Target, an FeS cluster biogenesis domain-containing protein from Buchnera aphidicola: MTNITISCKAIQQIQKLMKKENKIGIKLGIKKSGCAGMKYYMKFIKAIDKNDVCLISNSNIIISAYSKHVLMLNGTKIDFEKEGLNYNFKFKNKKIKDFCGCGESFNI

Starting minibinder: GEVRLLRSPEQYERQYREVARRMRKLVRRIPSPEVREMYRELLRARRSGDLRELSYVNAQARAMILRRPELRRILRQ

Computed backbone of the complex, before any changes:
């Protein structure tokens, strides 16, 4: 069972960005940071990869994930928060602490 | 508020029922071969008993609705 949560604020921002970019949703992943850590990321998608895992949500967006990363994504909370003058997506997971400060990335 | 992302057979079945209802409304309202074929694939996926296939086709049907604003307008009527 996969337990990933995403805030309503994050969903609203994703919907805004995907409408602007004519996308259908996002794909979640984990990649190695250059600082010897791990980094969460999301990318916007136009199509569903048959080999990836489709996650279920109560929103009108498609949320999928790389199959090899699903277990590592378990327990992750995704939010959209103000930091200084800007807003950013944040991935929080008690099993994976904040690393090197490289942040998350987006492919639009 | 938070939205929980879950992956279970019961949730795929609930998603199927919701999207099938939407697709049936679309089939009744517009003459689109693409919409009719997607609805048929959705029904086939459900009858197959294959949850991976159901999950995939459920998502494809939802993606069609998300891509096409005219379909969303019809569904709001």
């Amino acid at each position: 069972m996969t337990n990933i949560t995403i805030s309503c604020k994050a969903i609203q921002q994703i919907q805004k960005l995907m409408k602007k970019e004519n996308k259908i949703g996002i794909k979640l992943g984990i990649k190695k940071s250059g600082c010897a850590g791990m980094k969460y990321y999301m990318k916007f998608i136009k199509a569903i990869d048959k080999n990836d895992v489709c996650l279920i949500s109560n929103s009108n967006i498609i949320i999928s994930a790389y199959s090899k990363h699903v277990l590592m994504l378990n327990g992750t909370k995704i939010d959209f928060e103000k930091e200084g003058l800007n807003y950013n997506f944040k991935f929080k997971n008690k099993k994976i602490k904040d690393f090197c400060g490289c942040g998350e990335s987006f492919n639009i | 508020g938070e939205v929980r992302l879950l992956r279970s057979p019961e949730q795929y079945e609930r998603q199927y029922r919701e999207v099938a209802r939407r697709m049936r409304k679309l089939v009744r309202r517009i003459p689109s071969p693409e919409v009719r074929e997607m609805y048929r694939e959705l029904l086939r996926a459900r009858r197959s008993g294959d949850l991976r296939e159901l999950s995939y086709v459920n998502a494809q049907a939802r993606a069609m609705i998300l891509r096409r604003p005219e379909l969303r307008r019809i569904l709001r009527q």

The site spans the target's N-terminal segment, strands running through Val53–Ile63, and neighbouring residues including Ile24 and the Lys46–Asn51 loop. The binder's N-terminus pairs with the target's backbone, while its first and third helices lie alongside. Every structure and outcome here is computed, not measured in a laboratory. Each candidate makes substitutions in the baseline, the best binder so far.

## Candidate 1: Arg7→Gln

Binder loop residue Arg7 rests on target Val53. Does the Arg7→Gln variant lose affinity?

Prediction: No, it gains affinity and becomes the baseline. Gln7 hydrogen-bonds to target Thr2 and packs against target Leu55. A shorter, neutral side chain may fit this partly hydrophobic spot better.

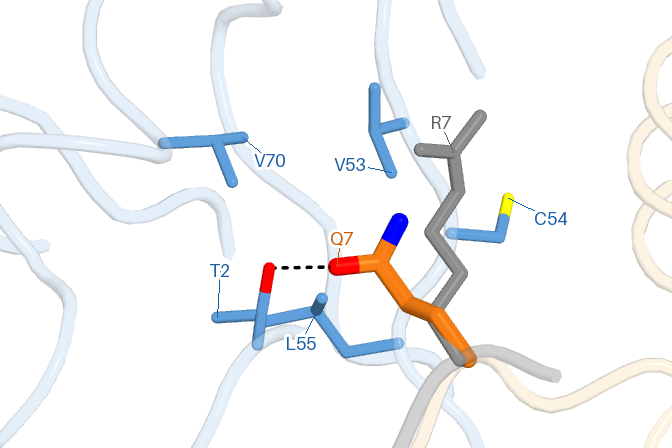
Arg7→Gln near target Thr2, Val53 and Leu55, with the old side chain gray, the new one orange and target residues blue. Each close-up shows one of several predicted models, with close polar atoms joined by dashes; a bond that most other predictions lack is treated as absent in the text.

## Candidate 2: Leu5→Ser

Binder loop residue Leu5 makes a backbone hydrogen bond with target Ile4 and nestles among target Ile4, Ile6, Leu55, Ser57 and Ile63. Does the Leu5→Ser variant bind more tightly than the baseline?

Prediction: No; binding is weaker, and the complex cannot be modelled confidently. Small, polar serine probably leaves this hydrophobic pocket unfilled.

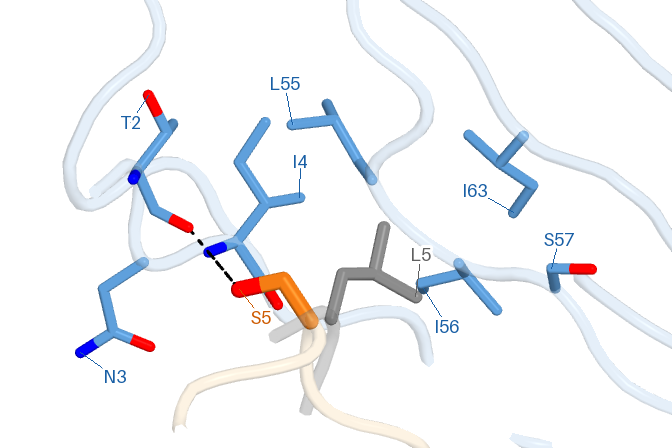
Leu5→Ser among target Ile4, Leu55, Ser57 and Ile63.

## Candidate 3: Gln11→Ile

Gln11, in the binder's first helix, lies against target Ile56. Is binding lost with Gln11→Ile?

Prediction: Yes, binding declines. The new isoleucine only grazes target Ile56, and binder Ala59 loses contact with target Cys54. A branched side chain may lack the reach needed here.

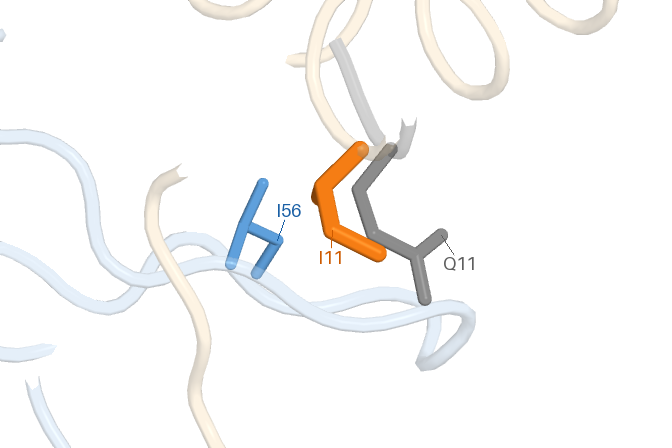
Gln11→Ile beside target Ile56.

## Candidate 4: Ser8→Leu and Ser55→Tyr

Binder loop residue Ser8 has no lasting target contact, and Ser55, in the third helix, brushes target Cys54. Is the double variant going to bind worse?

Prediction: Yes, far worse, with no reliable placement on the target. Tyrosine may crowd the interface, but either substitution could be responsible.

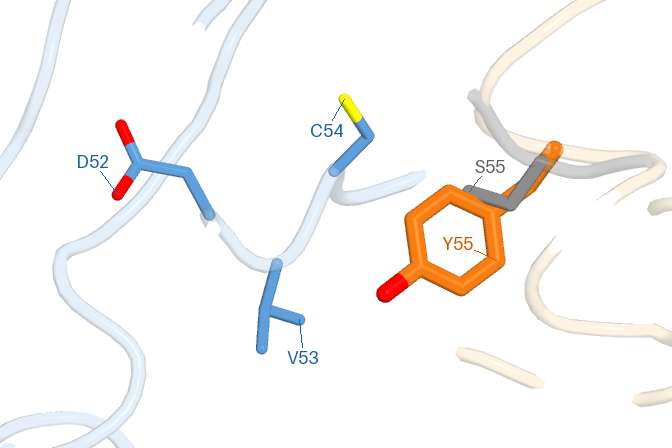
Ser55→Tyr near target Asp52, Val53 and Cys54.

## Candidate 5: Arg4→Gln and Arg67→Glu

In the binder, strand residue Arg4 leans on target Thr5, and loop residue Arg67 hydrogen-bonds to the backbone of target Lys46. How do these substitutions affect recognition?

Prediction: Recognition suffers, and the binding mode is uncertain. Glutamate cannot donate arginine's hydrogen bond, a plausible cost, though Arg4→Gln may also contribute.

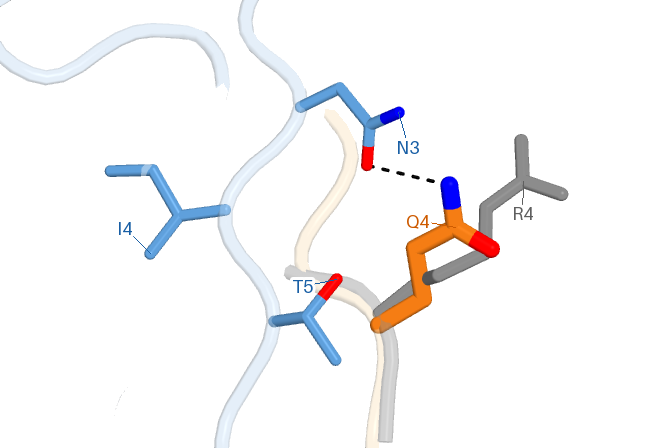
Arg4→Gln beside target Asn3, Ile4 and Thr5.

## Candidate 6: Leu5→Gln and Ala59→Thr

Binder Leu5 fills the pocket around target Ile4, Ile6, Leu55 and Ile63, while Ala59, in the third helix, touches target Cys54. Does this variant lose affinity?

Prediction: Yes, a great deal, and no dependable arrangement emerges. As with serine, a polar group in the pocket is a likely problem, although threonine's share is unknown.

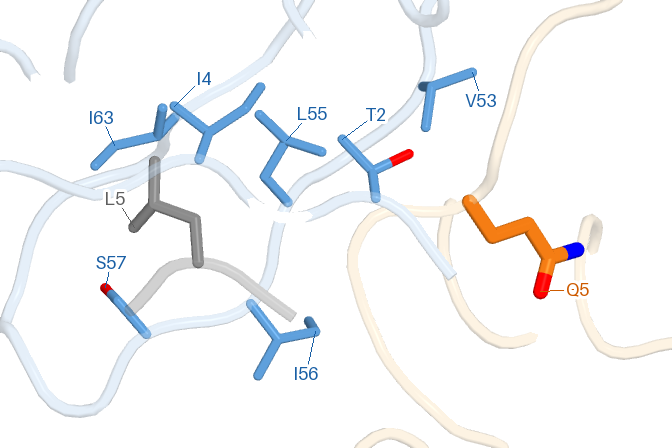
Leu5→Gln, laid onto the earlier design's pose, near target Ile4, Leu55 and Ile63.

## Candidate 7: Gly1→Glu

The binder's first residue forms a backbone hydrogen bond with target Cys8. Does the Gly1→Glu variant bind more tightly?

Prediction: No, binding is essentially unchanged, so the baseline stays. Glu1 keeps the bond and adds packing on target Cys8, suggesting that the backbone does the useful work here.

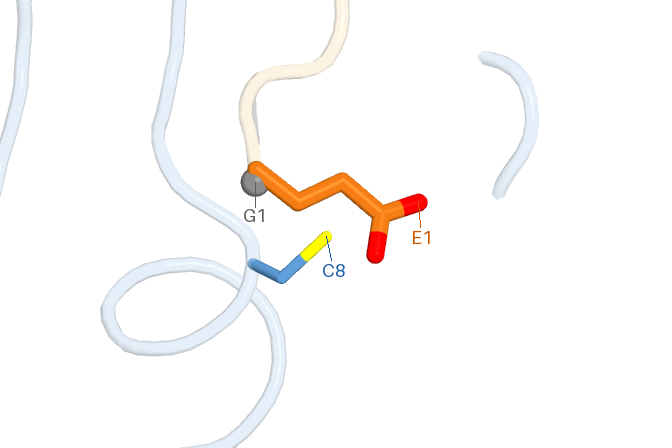
Gly1→Glu beside target Cys8.

## Candidate 8: Glu2→Asn

Glu2, in the binder's strand, skims target Thr5, Ile6, Ser7, Cys8 and Lys77. Is binding lost with Glu2→Asn?

Prediction: Yes, binding declines. Asn2 keeps these faint contacts except with target Thr5, so they explain little. Lost attraction to target Lys77 is one possibility.

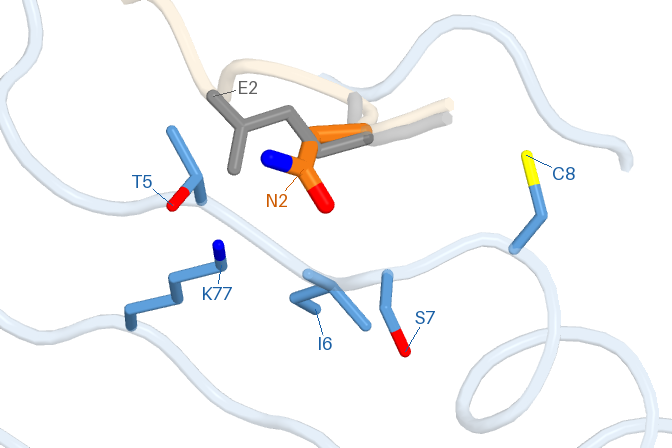
Glu2→Asn near target Thr5 through Cys8 and Lys77.

## Candidate 9: Arg22→Val and Arg67→Pro

Binder Arg22, in the first helix, just reaches target Asn60, and binder Arg67 bonds to the backbone of target Lys46. Is this variant going to bind worse?

Prediction: Yes, worse, and its position on the target is unclear. Both replacements remove a positive charge and a long hydrogen-bond donor; their effects cannot be separated.

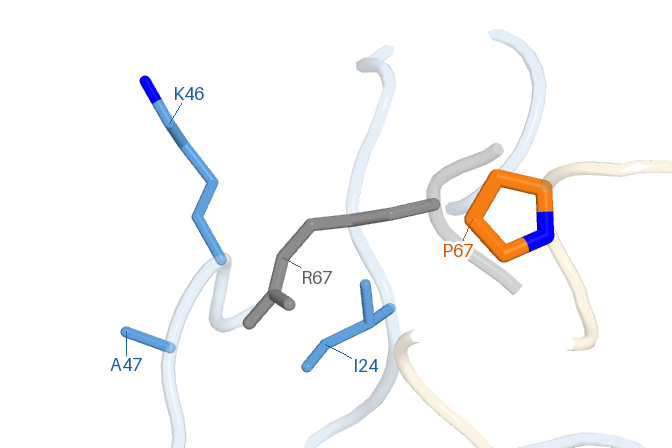
Arg67→Pro near target Ile24, Lys46 and Ala47.

## Candidate 10: Tyr56→Ser

Tyr56, in the binder's third helix, lies against target Ile48 and Lys50. What does Tyr56→Ser do to recognition?

Prediction: Recognition suffers, with no convincing model of the complex. Serine probably cannot replace the broad surface that the ring offers this target loop.

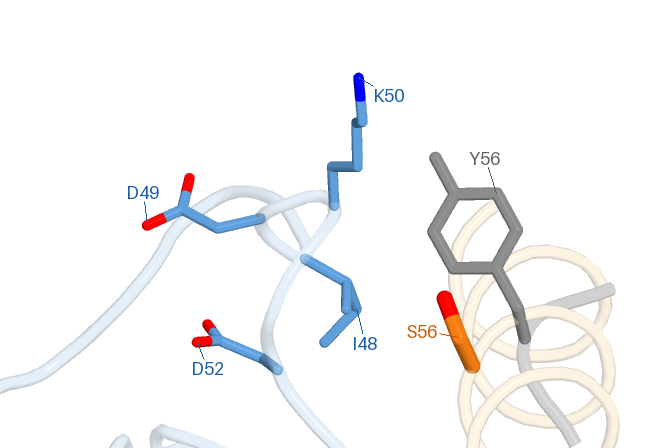
Tyr56→Ser near target Ile48, Asp49 and Lys50.

## Candidate 11: Gln15→Arg and Ala59→Met

Binder Gln15, in the first helix, lightly touches target Ile56 and Ser57, and binder Ala59 meets target Cys54. Does this variant lose affinity?

Prediction: Yes, affinity is lost, and the docking is uncertain. Both side chains grow and one gains a charge, but this pairing cannot show which change is costly.

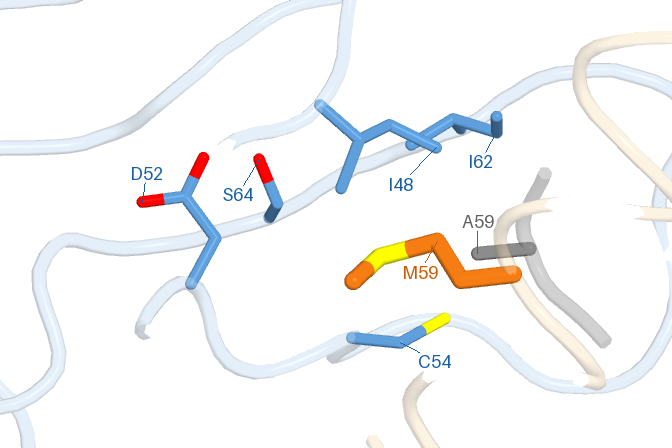
Ala59→Met near target Ile48, Asp52, Cys54 and Ile62.

## Candidate 12: Gln7→Phe and Arg67→Ala

Binder Gln7 bonds to target Thr2 and rests on target Leu55, while binder Arg67 bonds to the backbone of target Lys46. Does this variant bind more tightly?

Prediction: No; binding is weaker. Phe7 settles against target Val53, and Ala67 makes no consistent contact. Losing either hydrogen bond could account for the decline.

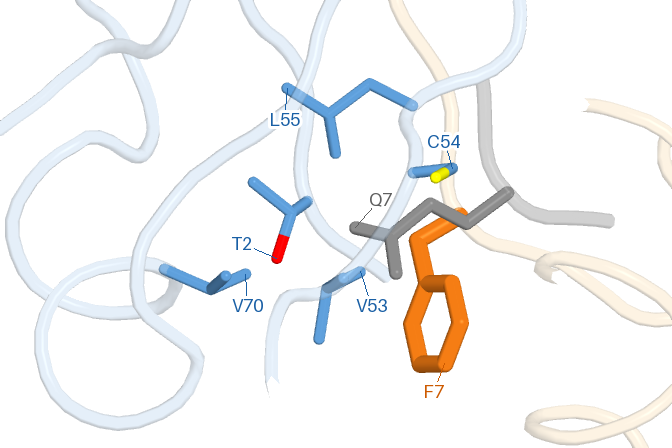
Gln7→Phe near target Thr2, Val53 and Leu55.

## Candidate 13: Gln7→Ala and Gln11→Arg

Binder Gln7 engages target Thr2 and Leu55, and binder Gln11 lies on target Ile56. Is binding lost when both are replaced?

Prediction: No, it's preserved, and the baseline stands. Ala7 only brushes target Met1, Thr2 and Leu55, but Arg11 keeps the packing on target Ile56. Binder Tyr56 adds contact with target Asp49, and binder Ala59 shifts from target Cys54 to Ile48. The bond to target Thr2 thus seems dispensable, at least in this combination.

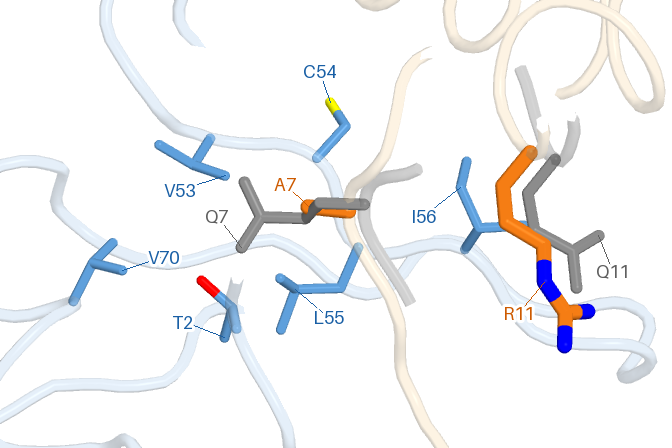
Gln7→Ala and Gln11→Arg near target Thr2, Leu55 and Ile56.

## Candidate 14: Tyr12→Phe and Gln15→Tyr

In the binder's first helix, Tyr12 hydrogen-bonds to the backbone of target Cys54 and packs on target Ile56, while Gln15 grazes target Ile56 and Ser57. Is this variant going to bind worse?

Prediction: Yes, worse, without a trustworthy binding mode. The missing hydroxyl at position 12 or the added bulk at 15 could be the cause.

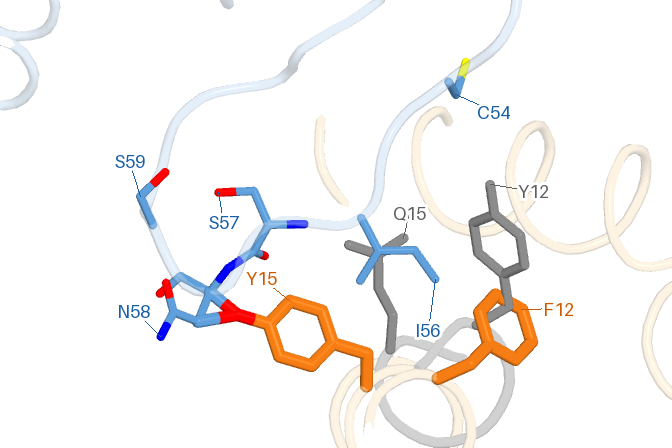
Tyr12→Phe and Gln15→Tyr near target Cys54, Ile56 and Ser57.

## Candidate 15: Arg62→Phe

Arg62, in the binder's third helix, hydrogen-bonds to the backbone of target Ser59 and Ile61. How does Arg62→Phe affect recognition?

Prediction: Recognition improves greatly, and this becomes the baseline. Phe62 lies across target Ser57, Asn58 and Ser59. Binder Glu18 and Arg22 gain hydrogen bonds to target Ser59, and binder Leu5 takes over packing on target Ile56 from binder Gln11 and Tyr12. The flat ring probably seats this turn better than flexible arginine, letting neighbours supply the polar contacts.

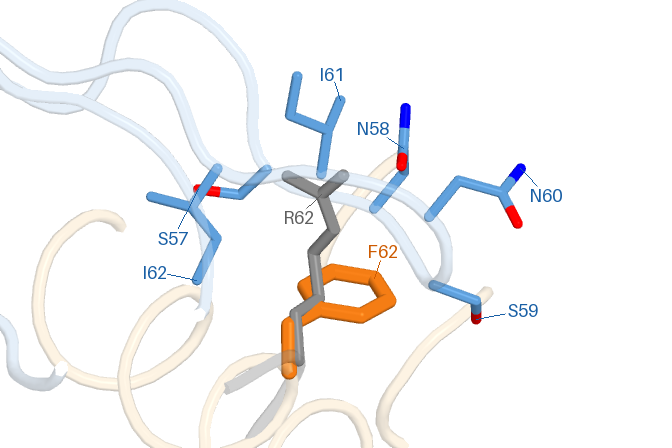
Arg62→Phe near target Ser57, Asn58, Ser59 and Ile61.

## Candidate 16: Gln15→Glu and Ala59→Met

Binder Gln15 now has only a glancing contact with target Ser57, and binder Ala59 touches target Ile48 and Cys54. Does this variant lose affinity?

Prediction: No, it gains affinity, and both substitutions enter the baseline. Glu15 hydrogen-bonds to the backbone and side chain of target Ser57, while Met59 reaches target Ile48, Asp52, Cys54 and Ile62. Binder Leu6 and Gln11 gain bonds to the backbone of target Leu55, though binder Glu18 loses its bond to target Ser59.

Added hydrogen bonding and fuller packing may both help. Met59 also appears in the weaker candidate 11, so its value may depend on position 15 or on Phe62.

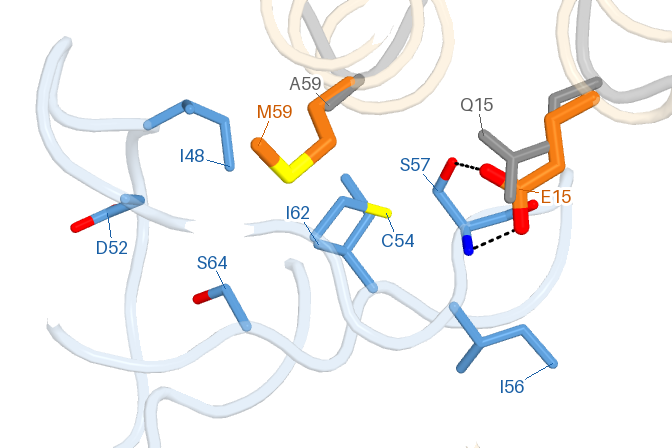
Gln15→Glu and Ala59→Met near target Ile48, Cys54, Ser57 and Ile62.

## Candidate 17: Pro9→Ala and Leu66→Ile

Pro9, in the binder's first helix, has no regular target contact. Leu66, in the third, covers target Ile24 and Ser59 through Ile62. Does this variant bind more tightly?

Prediction: No, binding is essentially unchanged, and neither substitution is kept. Ala9 stays clear of the target, and Ile66 touches the same residues as leucine. Binder Tyr12 and Ala63 add packing on target Cys54 and Ile24, respectively. The patch seems to accept either hydrophobic shape.

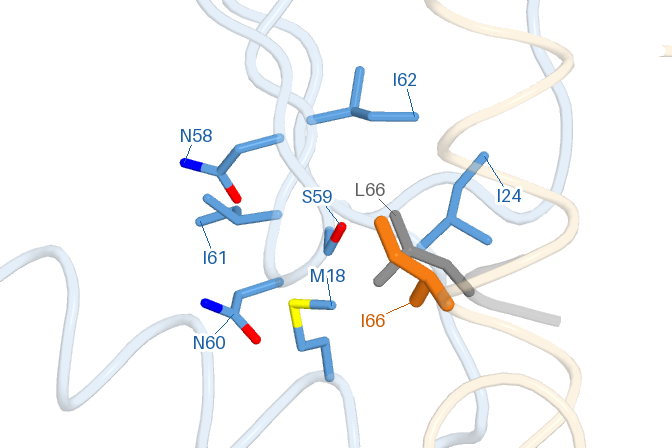
Leu66→Ile near target Ile24 and Ser59 through Ile62.

## Candidate 18: Ser55→Ala

Binder Ser55 makes only faint contact with target Cys54. Is binding lost with Ser55→Ala?

Prediction: Yes, binding declines, so the baseline is retained. Ala55 touches target Cys54 just as faintly. Binder Glu18 regains its bond to target Ser59, but binder Leu6 loses its backbone bond to target Leu55, and binder Gln7 leaves target Val53. The effect may be indirect, since the local contact does not explain it.

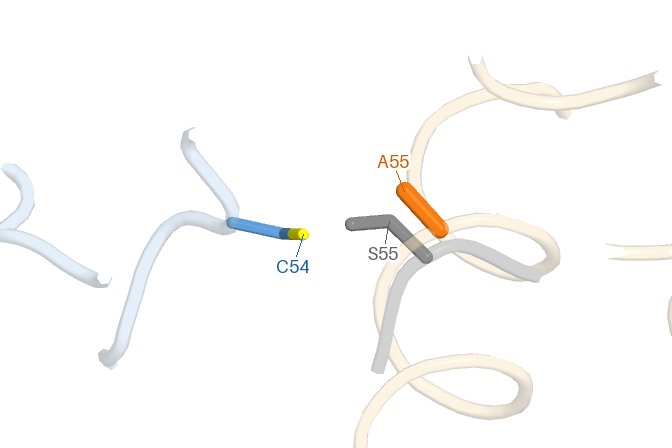
Ser55→Ala beside target Cys54.

## What the target wants

The best design is candidate 16, carrying Arg7→Gln, Gln15→Glu, Ala59→Met and Arg62→Phe. It is predicted to bind far better than the starting binder, with a confidently modelled interface.

Its sequence: GEVRLLQSPEQYEREYREVARRMRKLVRRIPSPEVREMYRELLRARRSGDLRELSYVNMQAFAMILRRPELRRILRQ

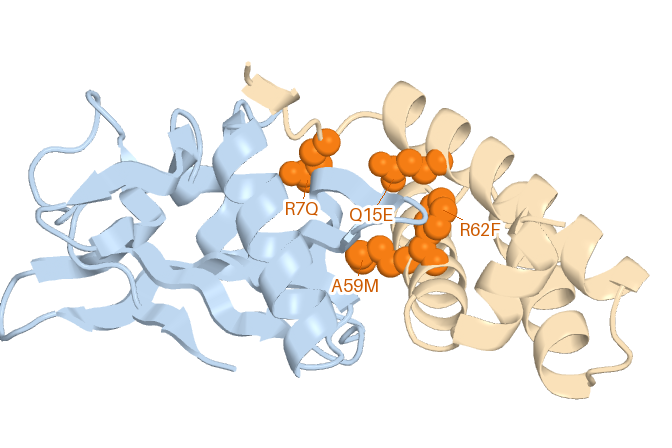
The whole final complex, with the target pale blue, the binder pale orange and side chains that differ from the start as orange spheres.

The predictions favor a binder whose N-terminus pairs with the target's backbone at Ile4, Ile6, Cys8 and Leu55, and whose Leu5 fills the adjoining hydrophobic pocket. Binder position 1 tolerates glutamate, position 7 prefers glutamine to arginine, and position 11 seems to need a long side chain.

On the binder's third helix, they favor broad, largely hydrophobic side chains: Tyr56 against the target's Ile48–Lys50 loop, Phe62 across target Ser57–Ser59, and leucine or isoleucine at 66 over target Ile24 and Ile62. On the first helix, they favor hydrogen-bonding partners for the target's serines, Glu15 for Ser57 and Arg22 for Ser59. The support for Glu15 comes jointly with binder Met59, which packs among target Ile48, Cys54 and Ile62.

They argue against polar residues at binder position 5, isoleucine at 11 and serine at 56, and for keeping binder Glu2 and Ser55 despite their light contacts. Binder Arg67, bonded to the backbone of target Lys46, also looks worth keeping: every candidate replacing it is predicted to bind worse, although each carries a second substitution.